The target is a flavoprotein from Pseudonocardiaceae: MSVVYLVVSAAPPALQVGTLIDSLRDNGWSVCLAATPTAASWLDLDELSRQTGHPVRHDLRSVEWPHADVIVAAPATFNTINKWAAGISDSFALGILNESIGLKVRTIACPYVKATLAAHPAFDRSLGALAGWGVEVLPNECVRAGWTPVLDTLAR

The starting binder is a nanobody (VHH): QVQLQESGGGLVQAGDSLRLSCAASGRTDFIITSGWFRQAPGKEREFVAGINLPTGKTHYADFVKGRFTISRDNVKNTVYLQMNSLKPEDTAVYYCAATEWYTDISWRGYYDYWGQGTQVTVSS

Computed backbone of the complex, before any changes:
């Protein structure tokens, strides 16, 4: 069974992550969910732990997760994208994302960033850096209408 | 996409209370922040109170802190503004506003959706 790590930041699609989990499990994925501190405050972590069958992670405590075959950062905020590109590991979620580069694990990023923030030059610079390291960067806000872009990407 | 409808405005005496309601319809599952603004005749629209819908965290403009309380009912997709100890200077059209973007710093930021407004008049 293939393992996906979902790294969830605090943007509106995070509130619908349960439907992504269901779709991934229906497609034969084992799902492990990490949330940024703000996203964790929005989510029912106990329910998501039951839904995935793995403890949701949002702090630096030790993990009993299987190794990841793929990592999906969705949704990824301005803060997450920039910190990741800068190598900042001040949360468990960012630790996963930063280490994905050195481990060379297939990693997909789904930015969800307000247009006025996305216009800041640091954002495009960060996306360019991540793409240059092999991260598959999807179009900003592509998950606004649902998770199909993530599912399609994983199927390739 | 999202429609907001205010209710509960009216004419009251100084010292009275009113409760405003803001009912949201449409694609409300993506609304993260809601707020109340007001505009008196000849003045600019100003922030009154805001709430983060997932967490219930609130923020108030200095001039209304302690007298007004913002709250939410996520099941009914409704946000409330309880206004106590009303003063004549609180007379204004009150607007409900909402956005899908998170904020914990800039509560006076741009909001995507606005209601039509409800008049509150406080006589001395």
């Amino acid at each position: 069974m293939s393992v996906v790590y979902l790294v969830v930041s605090a943007a509106p699609p995070a509130l619908q992550v349960g439907t992504l989990i269901d779709s991934l499990r229906d497609n034969g994925w084992s799902v492990c969910l990490a949330a940024t501190p703000t996203a964790a405050s929005w989510l029912d972590l106990d329910e998501l732990s039951r839904q995935t069958g793995h403890p949701v992670r949002h702090d630096l405590r030790s993990v009993e997760w299987p190794h990841a075959d793929v990592i999906v950062a969705a949704p990824a905020t301005f803060n997450t994208i920039n910190k990741w590109a800068a190598g900042i590991s001040d949360s468990f979620a960012l630790g996963i994302l930063n280490e994905s580069i050195g481990l060379k694990v297939r990693t997909i990023a789904c930015p969800y960033v307000k247009a006025t923030l996305a216009a800041h030059p640091a954002f495009d610079r960060s996306l360019g850096a991540l793409a240059g390291w092999g991260v598959e960067v999807l179009p900003n806000e592509c998950v606004r209408a649902g998770w199909t872009p993530v599912l399609d990407t994983l199927a390739r | 996409q999202v429609q907001l409808q205010e209710s509960g405005g009216g004419l009251v005496q100084a010292g009275d209370s009113l409760r405003l309601s803001c009912a949201a319809s449409g694609r409300t599952d993506f609304i993260i922040t809601s707020g109340w603004f007001r505009q008196a005749p000849g003045k600019e629209r100003e922030f009154v109170a805001g709430i983060n819908l997932p967490t219930g965290k609130t923020h108030y403009a200095d001039f209304v802190k302690g007298r007004f309380t913002i709250s939410r009912d996520n099941v009914k997709n409704t946000v409330y503004l309880q206004m106590n100890s009303l003063k004549p200077e609180d007379t204004a059209v009150y607007y409900c506003a909402a956005t899908e973007w998170y904020t914990d710093i800039s509560w006076r930021g741009y909001y995507d959706y606005w209601g039509q407004g409800t008049q509150v008049t406080v006589s001395s």

The site on the target combines helix residues Pro12, Leu15, Gln16, Thr38, Ser41 and Trp42 with loop residues Tyr112, Val113, Lys114, Glu141 and Arg144. Numbering runs sequentially along each chain and follows no antibody scheme. Every structure here is predicted, and every statement about binding is drawn from those predictions, with nothing measured.

What does R27D do in the binder's CDR1, where Arg27 hydrogen-bonds to the backbone of target Arg144? Computed binding goes down sharply, and the mutant has no reliable placement on the target. Aspartate is shorter and cannot donate a hydrogen bond as arginine does, so it probably loses that backbone link.

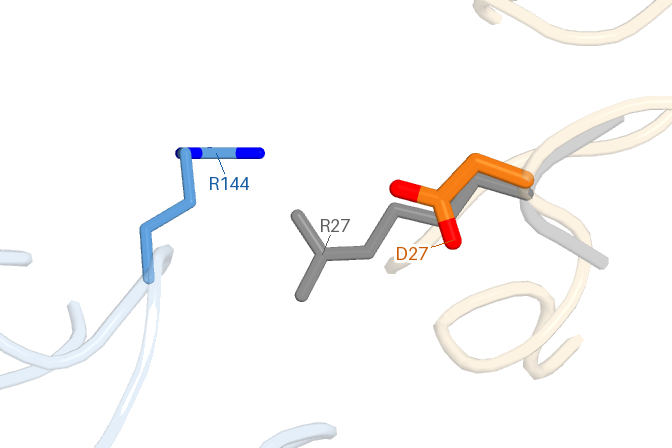
R27D is overlaid on the earlier pose, with the old side chain gray, the new one orange and target Arg144 blue. Only one of the repeated predictions is pictured each time, with dashes for its possible hydrogen bonds; the text follows the consensus of the predictions, so the two can differ.

How does the binder take N52F with W107F, given that Asn52 in CDR2 grazes target Trp42 and Trp107 in CDR3 has no lasting contact? The pair sends computed binding far down, leaving the bound arrangement uncertain. A phenyl ring at 52 may crowd Trp42, though the two substitutions cannot be judged separately.

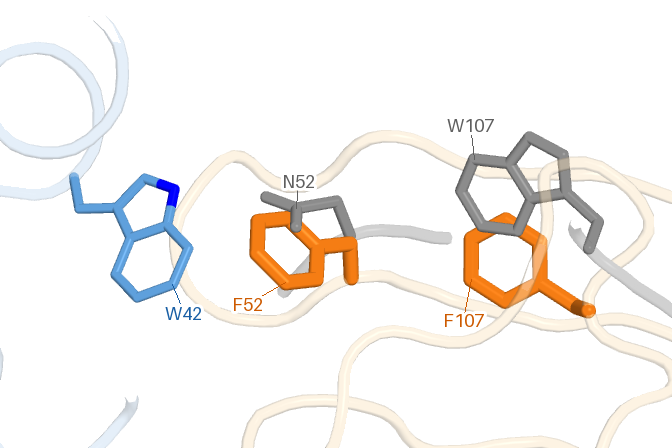
N52F and W107F are shown with target Trp42.

Binder Phe30 in CDR1 rests against target Pro12 and Pro13, so what follows from F30S? There is a large drop in computed binding, and no dependable complex emerges. Small, polar serine probably cannot cover the nonpolar proline rings.

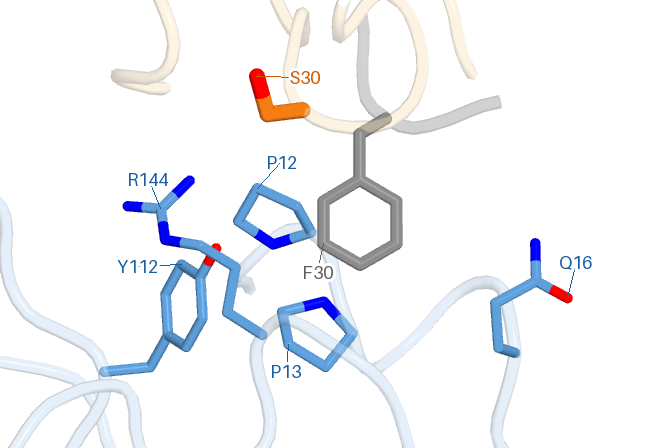
F30S is shown with target Pro12, Pro13, Gln16, Tyr112 and Arg144.

What about F30Y, which adds a hydroxyl to the ring lying on those same prolines? Computed binding again goes down steeply, with no trustworthy pose. An aromatic ring is evidently not enough, and the hydroxyl may lack either room or a hydrogen-bond partner.

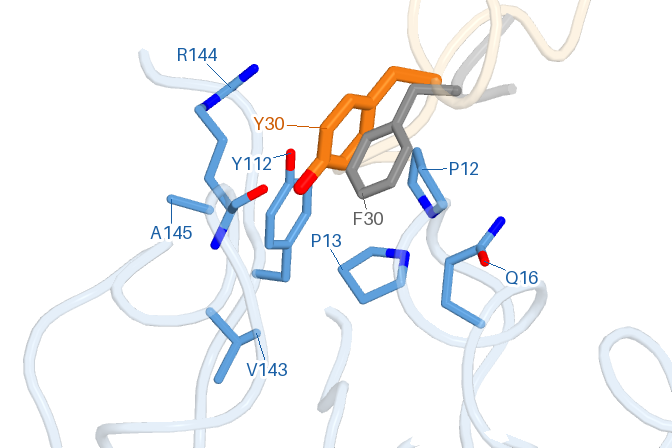
F30Y is overlaid on the earlier pose, among target residues including Pro12, Pro13, Tyr112 and Arg144.

What happens with I32R, at a CDR1 isoleucine that contacts target Pro12 and Trp42? Computed binding falls a long way, and the mutant cannot be placed with confidence. A long, charged side chain is likely a poor match for these two largely nonpolar rings.

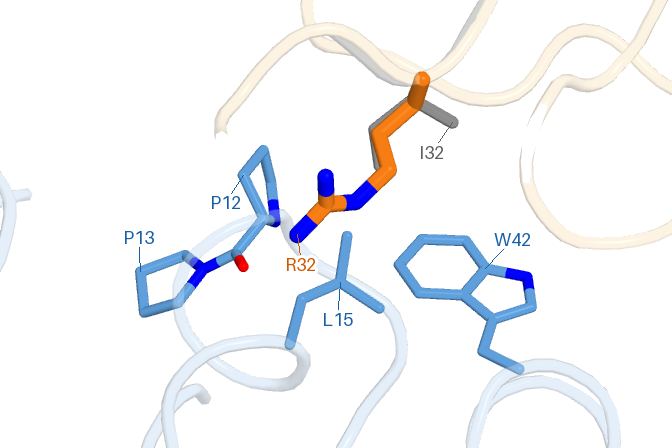
I32R is overlaid on the earlier pose beside target Pro12, Pro13, Leu15 and Trp42.

Binder Thr55 lies against target Ser41, binder Tyr102 meets target Thr38 and Trp42, and binder Trp107 has no regular partner. What comes of combining T55A, Y102D and W107Y? Computed binding goes up, and this mutant replaces the starting design as the current lead. Ala55 only brushes Ser41 and Trp42, Asp102 keeps the contact with Trp42 but not Thr38, and Tyr107 makes no consistent contact. These contacts do not explain the gain, and no single substitution can claim it.

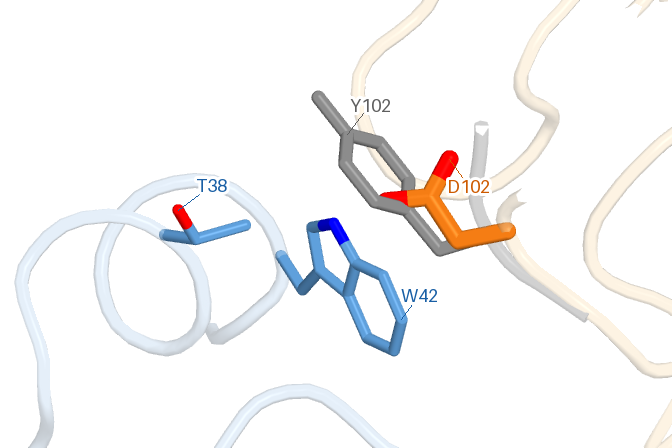
Y102D is shown with target Thr38 and Trp42.

In the current lead, Phe30 touches target Pro12, Pro13 and Tyr112, while Arg108 in CDR3 has no stable contact. How do F30L and R108E fare together? They bring computed binding up, and both are carried forward. Leu30 sits against target Pro12 and Arg144, binder Pro54 gains a contact with target Leu15, and Glu108 still has no steady partner. Leucine may preserve nonpolar cover while letting the loops settle differently, but the charge reversal at 108 could also contribute.

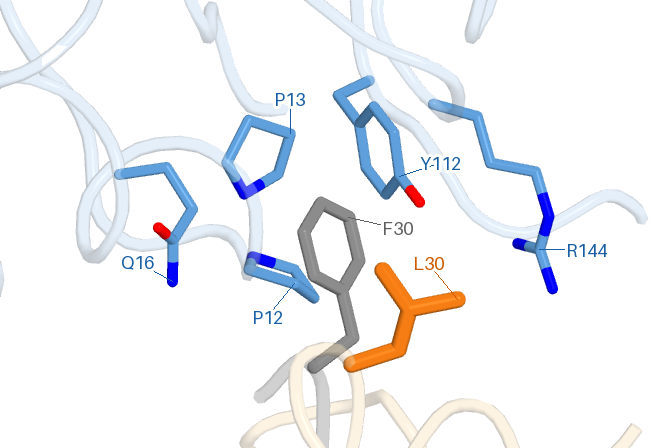
F30L is shown with target Pro12, Pro13, Gln16, Tyr112 and Arg144.

Binder Pro54 contacts target Leu15 and Trp42, binder Glu100 forms a salt bridge with target Arg144, and binder Trp101 lies along target Tyr112, Val113 and Lys114. What is the effect of P54D, E100M and W101V? Computed binding goes down heavily, and no convincing pose remains. Any of the three could be responsible: aspartate brings charge to a nonpolar patch, methionine cannot form the salt bridge, and valine covers much less surface than tryptophan.

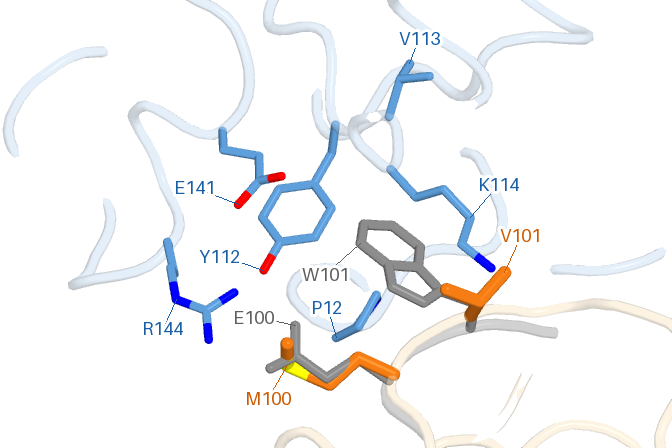
W101V and E100M are overlaid on the earlier pose, with target residues including Tyr112, Val113, Lys114 and Arg144.

Where does I32T lead, placing a smaller, polar branched residue where isoleucine meets target Pro12 and Trp42? Computed binding goes down. Thr32 still touches both, and a close approach between the positive charges of binder Arg27 and target Arg144 disappears. That relief might be expected to help, so the likelier cause of the loss is poorer nonpolar packing at 32.

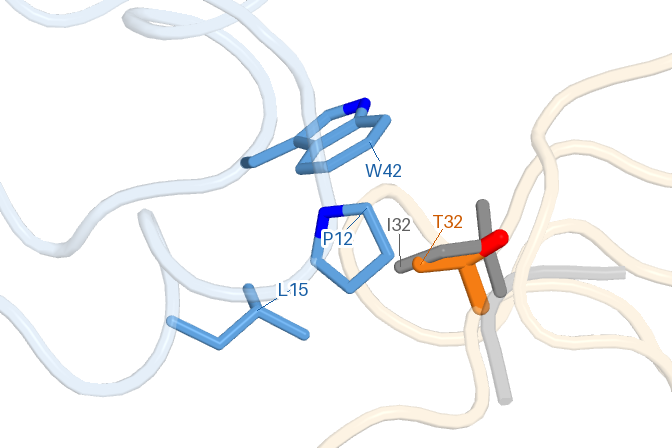
I32T is shown with target Pro12, Leu15 and Trp42.

What does A55S change at a CDR2 alanine that just skims target Ser41 and Trp42? Computed binding holds about level, and the current lead keeps Ala55. Serine makes the same faint contacts, which suggests that its hydroxyl finds little to do at this edge of the site.

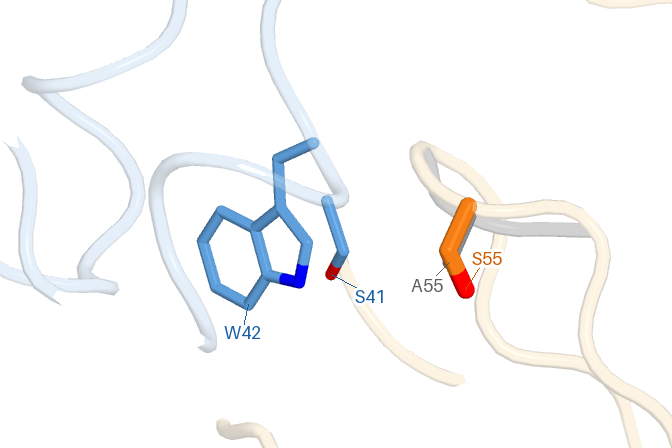
A55S is shown with target Ser41 and Trp42.

And T33I, at a CDR1 threonine with no persistent target contact? Computed binding goes up, so Ile33 joins the current lead. It has no persistent contact either, leaving the gain unexplained by the interface. One possibility is that it steadies the loop carrying its neighbor Ile32.

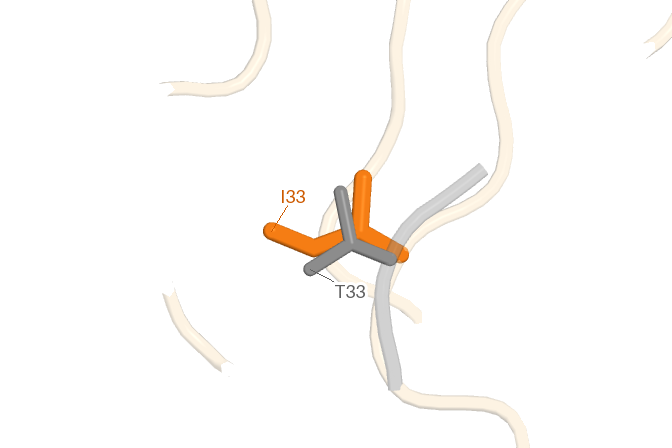
T33I is shown with no target residue close enough to draw.

Binder Arg27 hydrogen-bonds to the backbone of target Arg144 while sitting near its like charge, binder Glu100 pairs with that charge, and binder Ile32 contacts target Pro12 and Trp42. How does a mutant with R27E, I32W and E100D compare? Its computed binding is far down, and its position on the target is unresolved. Glutamate at 27 may forfeit the hydrogen bond despite its complementary charge, tryptophan may be too bulky, and aspartate may fall short of Arg144. Their separate shares are unknown.

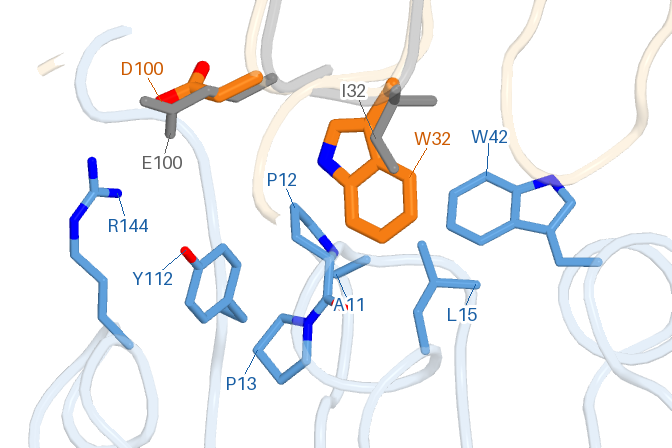
I32W and E100D are overlaid on the earlier pose, with target residues including Pro12, Trp42 and Arg144.

What if L30M and W101I replace the leucine on target Pro12 and Arg144 and the tryptophan along target Tyr112, Val113 and Lys114? Computed binding drops sharply, without a reliable bound structure. Both new residues are hydrophobic, so shape probably matters: isoleucine lacks the broad indole face, and methionine is more flexible than leucine. Either or both could cause the loss.

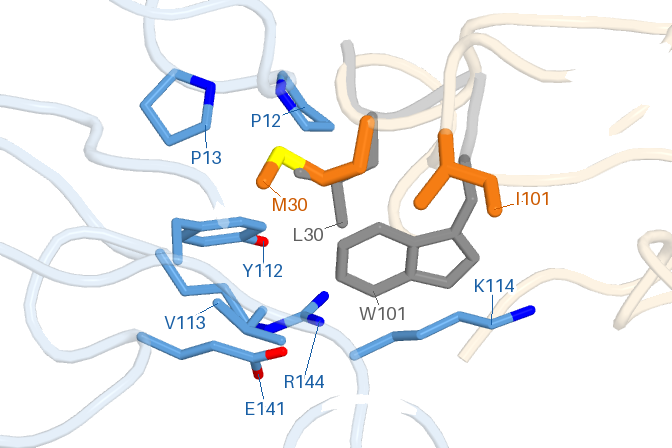
L30M and W101I are shown with target residues including Pro12, Tyr112, Val113, Lys114 and Arg144.

Binder Asn52 lightly touches target Trp42, and binder Tyr113 in CDR3 lightly touches target Arg144. What results from N52D with Y113F? Computed binding goes down by a wide margin. Asp52 still grazes Trp42, Phe113 has no regular contact, and binder Leu30 loses its packing against Arg144. A charge beside Trp42 may be costly, or the tyrosine hydroxyl may have helped to position Arg144.

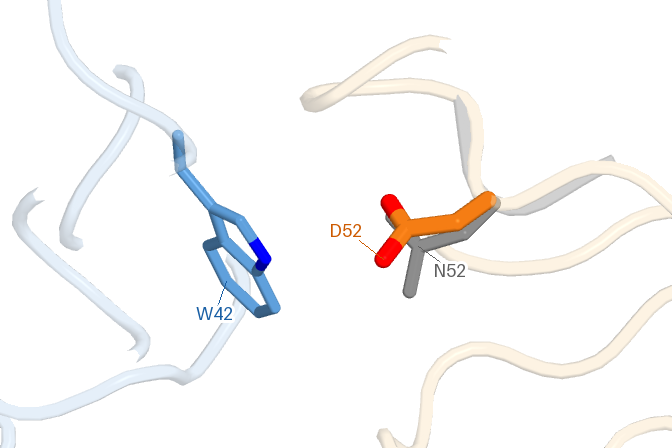
N52D is shown with target Trp42.

How does I32L work out, exchanging the isoleucine on target Pro12 and Trp42 for its isomer? It takes computed binding down. Leu32 reaches both residues, but binder Asp102 no longer rests against Trp42. Since size and hydrophobicity hardly change, the position of the branch seems to matter for the fit around that ring.

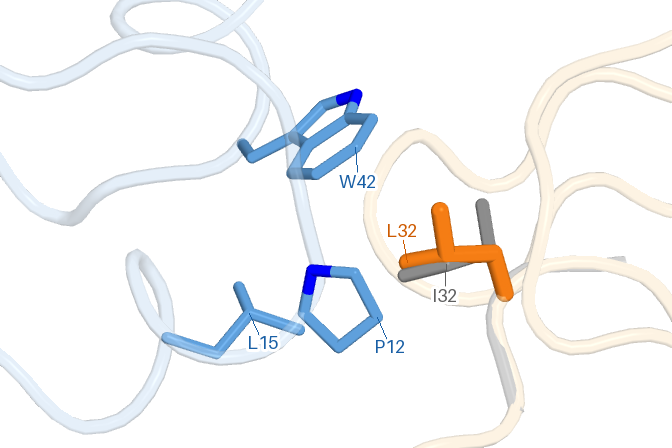
I32L is shown with target Pro12, Leu15 and Trp42.

What do I32V, N52S and Y113D do together, altering the binder's packing against target Pro12 and Trp42 and its light contacts with Trp42 and Arg144? Computed binding goes down greatly, and no pose can be trusted. All three side chains shrink, which may leave gaps at the interface, but the loss cannot be assigned to any one.

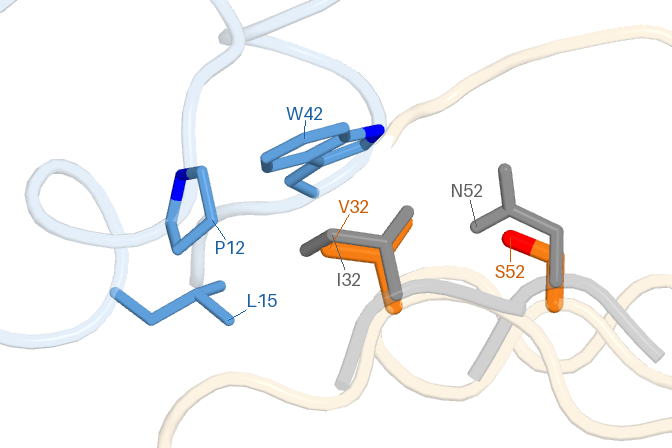
I32V and N52S are shown with target Pro12, Leu15 and Trp42.

The best design overall is the lead that emerges from T33I, carrying F30L, T33I, T55A, Y102D, W107Y and R108E. Its computed binding is far above that of the starting design, and its interface is predicted with moderate confidence.

Its sequence is: QVQLQESGGGLVQAGDSLRLSCAASGRTDLIIISGWFRQAPGKEREFVAGINLPAGKTHYADFVKGRFTISRDNVKNTVYLQMNSLKPEDTAVYYCAATEWDTDISYEGYYDYWGQGTQVTVSS

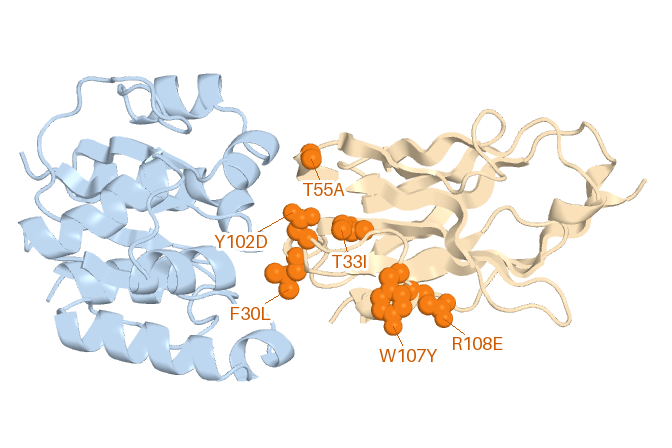
The whole final complex is shown with the target pale blue, the binder pale orange and the side chains that differ from the start as orange spheres.

Against this target, the predictions favor closely fitted nonpolar side chains over Pro12, Leu15 and Trp42, supplied by binder Leu30, Ile32 and Pro54, with binder Asp102 also lying against Trp42. Position 32 prefers isoleucine to leucine, threonine and especially arginine. Position 30 accommodates leucine or phenylalanine, while serine and tyrosine fare badly.

On the target's loops, the favored design lays the broad ring of binder Trp101 along Tyr112, Val113 and Lys114. It surrounds target Arg144 with a salt bridge from binder Glu100, a hydrogen bond from framework Gln1 and a hydrogen bond from binder Arg27 to its backbone. The case for keeping Pro54, Glu100 and Trp101 rests on combined substitutions, and Gln1 is untested.

The predictions argue against making binder position 27 acidic merely because target Arg144 is near, and they suggest caution with the light contacts of binder Asn52 and Tyr113. There is more freedom at the binder's margins: position 55 accepts alanine or serine, and isoleucine at 33 improves computed binding without steadily touching the target.